Designing a minibinder against N-formylglutamate amidohydrolase

The target is N-formylglutamate amidohydrolase from Burkholderiaceae. Its binding site consists of a strand and the helices and loops around it, and the binder has 78 residues.

Target sequence: MRFCQTTTGLCPDLTFRGEQVNREGCAPDAAEKQRRVTAYWQPYHDAIAAELVRLRDMHGNVLLWEGHSIASVLPRLFDGKLPDLNIGTQDGRTAAESVTRAVTDAAAQSDYTWVANGRFKGGFITRHYGAPQDGIHAVQLEMCQSAYMDEAPPFVYLPEKADAIQPTLRAMVGGALDAVVALD

Starting binder: DDFDDNDENSVEFFLGGGLILRFNPETGEVTVRRPKNFKVRVFPLPADRVPLIVTQKDEDEDLPVLFVFGVDLSFLFS

The two are predicted to dock like this:
């Protein structure tokens, strides 16, 4: 449990010292790495897939909103400063046009800077699960952390900034959801 | 209700919609402050990340939306 009590590394050390690990030998190999993916990664993705199918079957179309935030300045990954709101749909492949337009219209009515399908076009979840032809509309928002926190140590949460961007985020999600509902 | 569990050493991540994730780096505890019409599942993954899945209700019916959030904790180690 020592790893489980830190913010680094794998949770429960005892899982890797169980009978299954001991039977496979003295050192971890590709099979052990695969079991770790199966124990942690697969249950997460199985849950995503199950909820998407359930909601899609109930309603006809479902919105998958993938929310992330990132530092606004990160020289090891990109030059300059990111726009506040980075909208990704894999260049339109992961959501119906009306869904994407609802999101970008909401961002455009705000005072925040934004881009659609710039440096961030959507990560694995958006790319893998987004299938508008099957009724699954995926949109990723990569928001700059500066929109709600101080990006310098000690990384203080800034309630006034978070409160200020909240109406814009609500309008983006709400607009996307309304557009999804309208497709039924 | 989950709204009041706040520690002075916790770090807060804004998720929108009244959702705030709190992480205590001393204990590893994760809590989510949420409106009552949201259902949250938190997943433990290997790495400095807290993934969660959120559904939303209107009255008795789930809305046709699934939120997937991934909160990166790696900046706490610098």
């Amino acid at each position: 449990m020592r790893f489980c009590q830190t913010t680094t590394g794998l949770c429960p050390d005892l899982t890797f010292r169980g009978e299954q690990v001991n039977r496979e030998g003295c050192a971890p190999d590709a099979a052990e790495k695969q079991r770790r993916v199966t124990a942690y990664w697969q249950p997460y993705h199985d849950a995503i897939a199950a909820e998407l199918v359930r909601l899609r079957d109930m309603h006809g179309n479902v919105l998958l909103w993938e929310g992330h935030s990132i530092a606004s300045v990160l020289p090891r990954l990109f030059d300059g400063k990111l726009p506040d709101l980075n909208i990704g749909t894999q260049d339109g492949r992961t959501a119906a046009e009306s869904v994407t337009r609802a999101v970008t219209d909401a961002a455009a009515q705000s005072d925040y800077t934004w881009v659609a399908n710039g440096r961030f076009k959507g990560g694995f979840i958006t790319r893998h699960y987004g299938a508008p032809q099957d009724g699954i509309h995926a949109v990723q928002l990569e928001m700059c952390q500066s929109a709600y926190m101080d990006e310098a140590p000690p990384f203080v949460y800034l309630p006034e900034k978070a409160d200020a961007i909240q109406p814009t985020l609500r309008a983006m999600v709400g607009g996307a959801l309304d557009a999804v509902v309208a497709l039924d | 209700d989950d709204f009041d569990d706040n520690d002075e050493n916790s770090v807060e991540f804004f998720l929108g919609g009244g959702l705030i994730l709190r992480f205590n780096p001393e204990t590893g505890e994760v809590t989510v402050r949420r409106p009552k019409n949201f259902k949250v599942r938190v997943f433990p993954l290997p790495a400095d990340r807290v993934p969660l899945i959120v559904t939303q209700k209107d009255e008795d019916e789930d809305l046709p939306v699934l939120f997937v959030f991934g909160v990166d904790l790696s900046f706490l180690f610098s």

All structures and outcomes here come from computation, and none is measured by experiment. Each step mutates the binder and is compared with the running best, initially the starting design. Residues belong to the binder unless marked as the target's.

Problem: L66 forms backbone hydrogen bonds with target L63 and W65, and its side chain lies against target I48, E51, L52 and L64. What does L66P do?

Solution: Predicted binding is greatly reduced, and the variant cannot be placed reliably on the target. Proline lacks an amide hydrogen and fits strands poorly, so it probably breaks the pairing between binder and target strands.

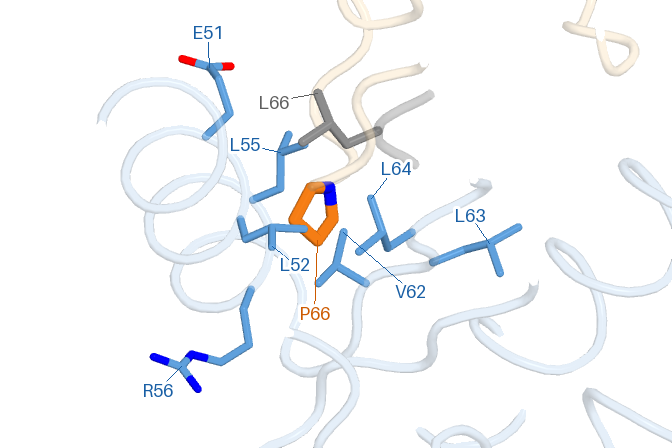
L66P overlaid on the earlier pose, with the old side chain gray, the new one orange, and target residues including E51, L52 and L63 blue. Each close-up shows one of several predicted models, with close polar atoms joined by dashes; some don't hold up in repeat predictions, and the text doesn't count them.

Problem: E61 has no lasting target contact, while V68 touches target I48 and L64 and pairs with the backbone of target W65 and G67. How does E61N+V68I fare?

Solution: Predicted binding is essentially unchanged, so the start stays. In a shifted pose, N61 remains free, and I68 keeps the pairing and also reaches target E66 and I125. There seems to be room for a larger branched side chain.

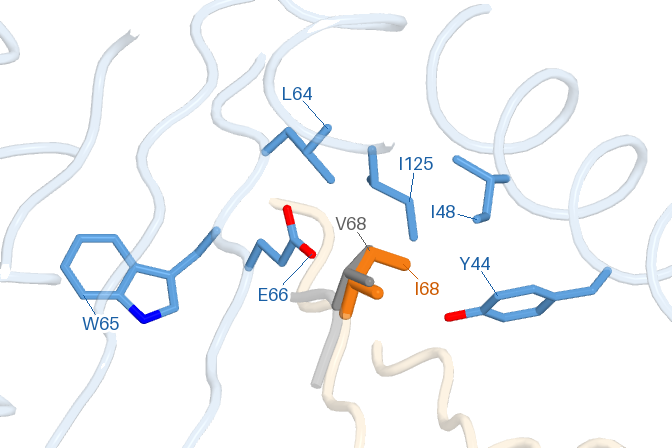
V68I beside target I48, L64, E66 and I125.

Problem: Neither G18, in a loop, nor F23, in a strand, steadily touches the target. What follows from G18R+F23M?

Solution: The pair scores far below the running best. The new residues make no steady contact either, but the binder moves, parting E12 from target Y157 and F14 from target A162 and I165. Either mutation might disturb the binder's own fold.

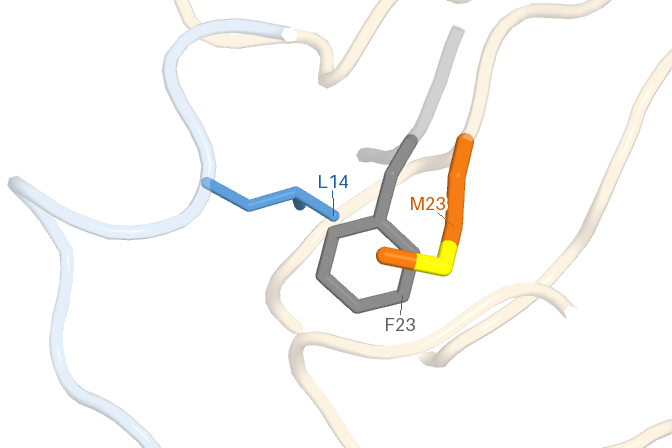
F23M near target L14, with the old binder overlaid on the new pose.

Problem: What happens with F23W alone, at that same position outside the interface?

Solution: It is predicted to bind worse. W23 also stays off the target, while the pose shifts and L45 loses target Y40 and Y44. The larger ring may act indirectly, through the binder's internal packing.

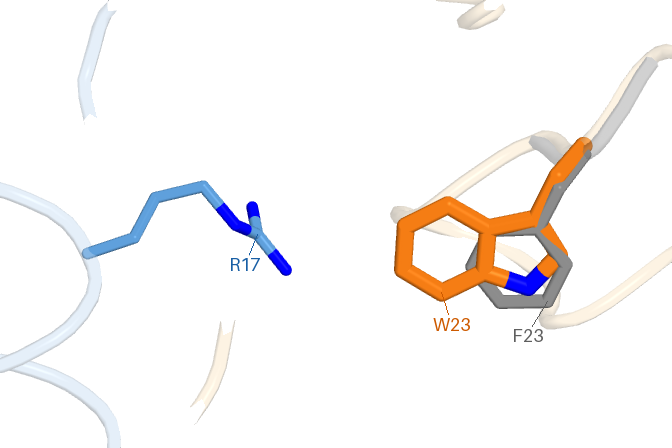
F23W near target R17, with the old binder overlaid on the new pose.

Problem: Loop residue L45 rests on target Y40 and Y44, and D48 grazes target T8. How does L45F+D48N compare?

Solution: It comes out far behind in the prediction, with no dependable bound arrangement. Phenylalanine may be too bulky beside the tyrosines, but the effects of the two mutations cannot be separated.

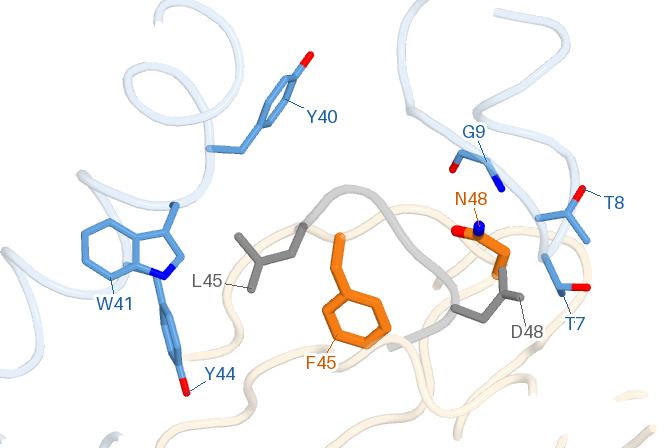
L45F+D48N overlaid on the earlier pose, near target T8, Y40 and Y44.

Problem: Strand residue G16 brushes target Q166 and L169, and the terminal S78 has no regular partner. What does G16P+S78G do?

Solution: Predicted binding is sharply reduced. P16 only skims target W65 and L169, and G78 stays free. As the pose moves, G17 loses its hydrogen bond to target Q166, E12 leaves target Y157, and F14 leaves target I165. Backbone distortion by proline is plausible, though it is not tested alone.

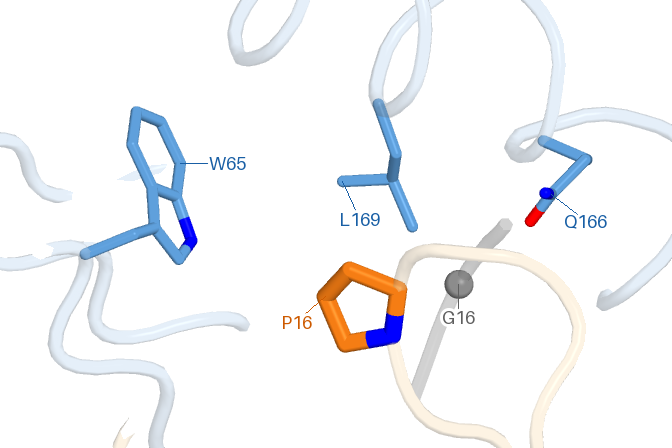
G16P beside target W65, Q166 and L169.

Problem: Loop residue G17 makes a backbone hydrogen bond to target Q166. What is the effect of G17L?

Solution: Predicted binding is improved, and G17L joins the running best. Leucine keeps the hydrogen bond and settles against target R170 and V173, although L45 loses target Y44. The gain probably comes from covering nonpolar helix surface that glycine leaves exposed.

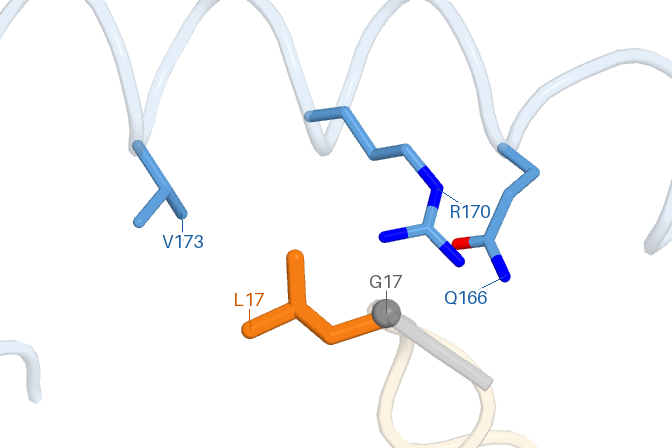
G17L beside target Q166, R170 and V173.

Problem: In this running best, loop residue A47 touches target L14, and D48 has no steady partner. How does A47Y+D48W do?

Solution: It scores about level and is not kept. In a shifted pose, Y47 hydrogen-bonds to target D13 and lies against target L14 and Y40, while W48 meets target V21. Extra contact at this edge apparently adds little.

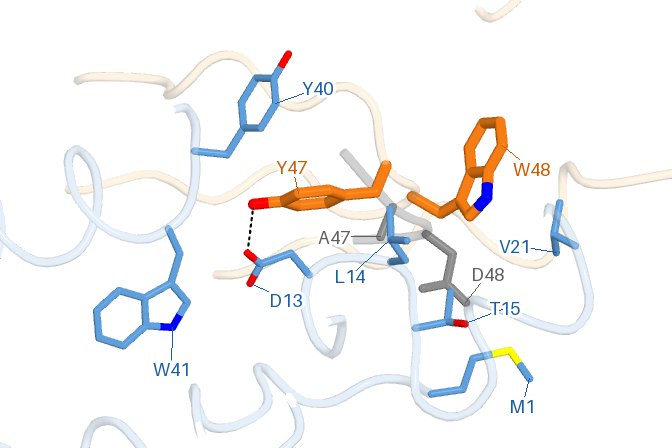
A47Y+D48W among target D13, L14, V21 and Y40.

Problem: Strand residue F14 nestles among target M143, Y148, Y157, A162, I165, Q166 and L169, and loop residue P44 touches target Y40. What comes of F14L+P44I?

Solution: Predicted binding is about the same, and the running best stays. L14 retains only target Y148 and A162, and I44 hardly reaches target Y40. The contacts do not explain why so much lost packing is tolerated.

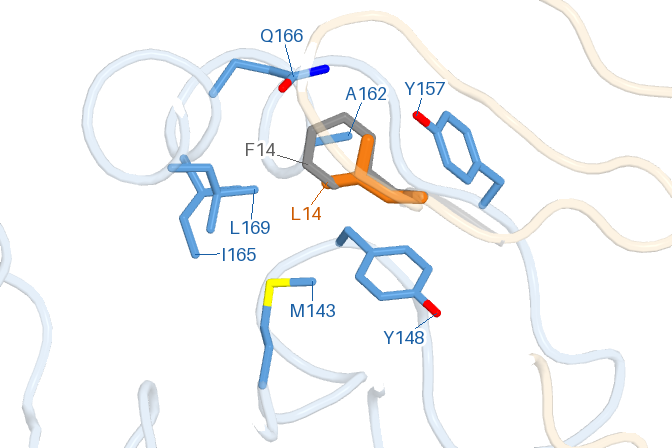
F14L among target Y148, Y157, A162 and L169.

Problem: What if A47E puts a charge where alanine touches target L14?

Solution: Predicted binding is effectively unchanged, so alanine stays. E47 gives up target L14 and only grazes target R36, suggesting that the alanine contact matters little.

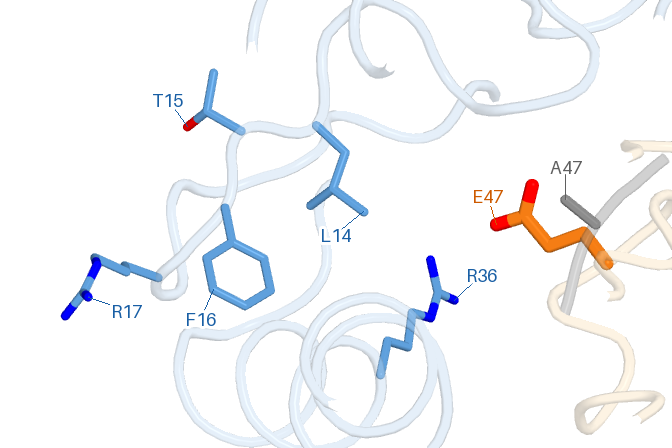
A47E near target L14 and R36.

Problem: Strand residue I53 lies against target Y44, A47 and I48. How does I53V fare?

Solution: It comes out roughly even and is not adopted. Valine keeps only target Y44, but the pose shifts and L45 gains target W41 and Y44, which may compensate.

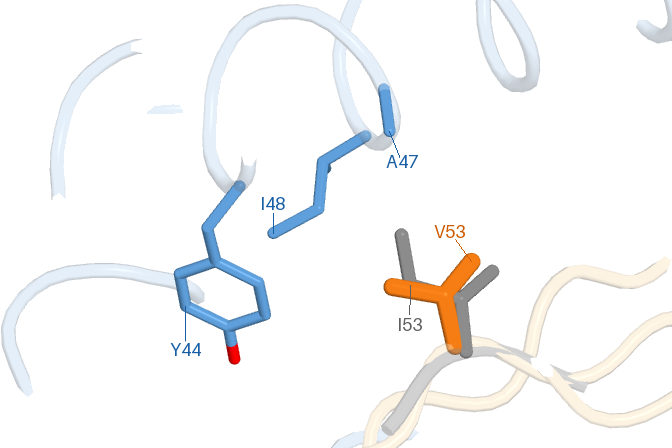
I53V beside target Y44, A47 and I48.

Problem: D48 holds no steady contact with the target. What does D48V do?

Solution: It scores below the running best, even though valine reaches target V21. That contact does not explain the drop; aspartate may simply suit an exposed loop better.

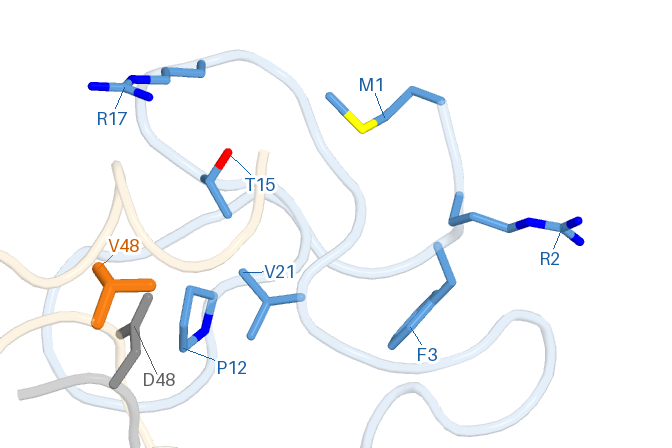
D48V near target P12, T15 and V21.

Problem: V65, on the pairing strand, touches target L63 and L177. How does V65L compare?

Solution: The variant is predicted to bind worse. Leucine keeps both partners, but binder L63 loses target L177, and D62 leaves target L55 and sits near the like-charged target E51. The longer side chain may displace the preceding loop.

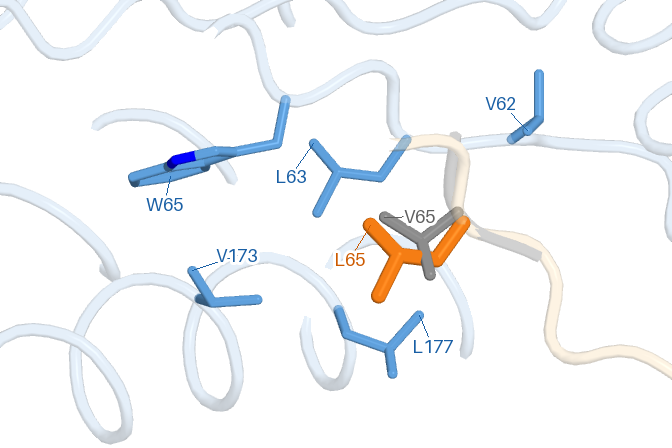
V65L beside target L63, V173 and L177.

Problem: A47 touches target L14, while G70, on the pairing strand, hydrogen-bonds through its backbone to target G67 and H68. What follows from A47E+G70D?

Solution: The pair comes out ahead in the prediction, and both mutations are carried forward. The pose shifts, leaving E47 brushing target V21 and D70 in light contact with target Y44, G67 and H68, without the former hydrogen bonds. Since A47E alone is neutral, G70D probably supplies the gain, alone or in combination, but the contacts do not show how.

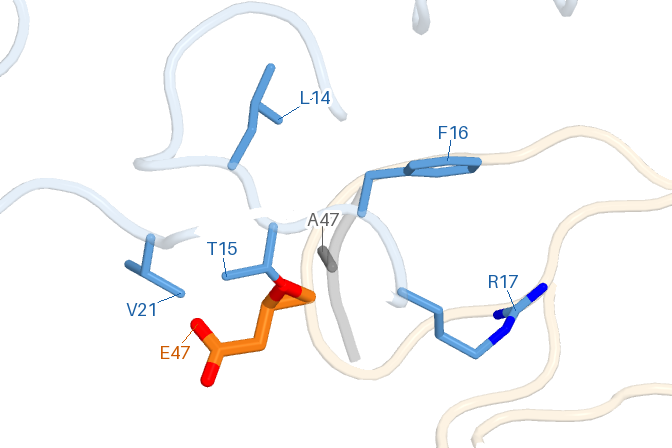
A47E near target L14, R17 and V21.

Problem: Strand residue V30 has no persistent target contact. What is the effect of V30R?

Solution: Predicted binding is about unchanged, and valine stays. R30 finds no partner either. In a shifted pose, F14 gains target M143 and L17 gains target L169, while E12 loses target Y157, and F75 and L76 lose target F155. These changes may cancel.

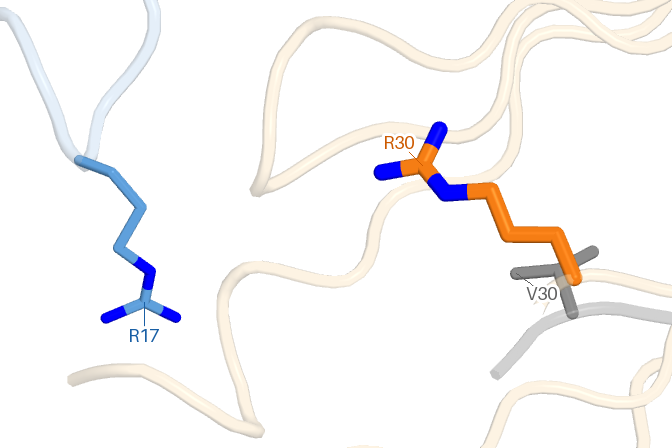
V30R near target R17.

Problem: E47 makes only glancing contact with target V21. What does E47G do?

Solution: It scores on a par with the running best and is not kept. Glycine just reaches target Y40, and the pose shifts with the same gains and losses elsewhere as for V30R. This position appears to need no particular side chain.

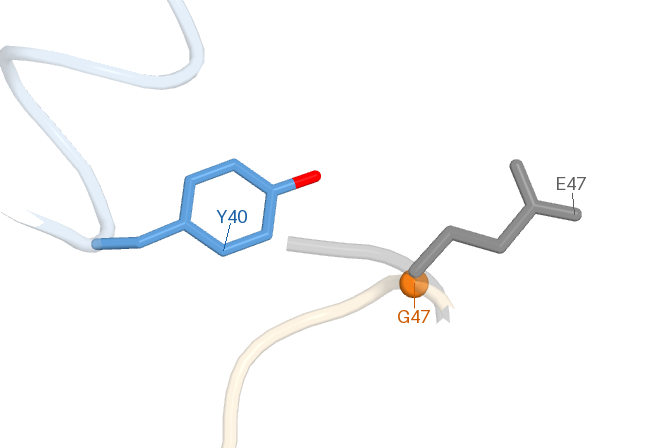
E47G near target Y40, with the old binder overlaid on the new pose.

The best design overall carries G17L+A47E+G70D. It is predicted to bind far better than the start, with a confidently modelled interface.

Final binder: DDFDDNDENSVEFFLGLGLILRFNPETGEVTVRRPKNFKVRVFPLPEDRVPLIVTQKDEDEDLPVLFVFDVDLSFLFS

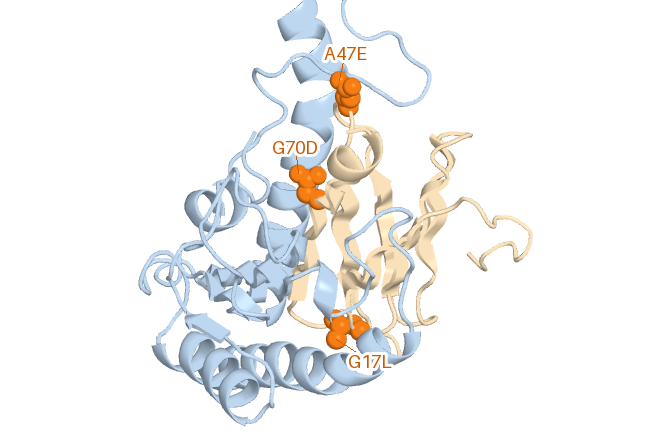
The whole final complex, with the target pale blue, the binder pale orange, and the side chains of G17L+A47E+G70D as orange spheres.

The predictions favor a binder whose residues 64 to 68 pair, backbone to backbone, with target L63, W65 and G67. Hydrophobic side chains line both faces of this strand: valine in preference to leucine at 65, then L66, F67, and valine or isoleucine at 68. Just before it, D62 forms a salt bridge with target R54. At its far end, aspartate at 70 is favored, at least alongside E47.

On one flank, the predictions favor leucine at 17, covering target R170 and V173 while its backbone bonds to target Q166, with a hydrophobic residue at 14 nearby. On the other, nonpolar F43, L45, P51 and I53 cover the helix bearing target Y40 and Y44, and valine is tolerated at 53. Position 47 accepts varied side chains.

The predictions disfavor proline in the pairing strand, tryptophan at 23 and valine at 48, as well as the combinations G18R+F23M, L45F+D48N and G16P+S78G. Added contact alone does not ensure better predicted binding, and residues away from the target can still matter.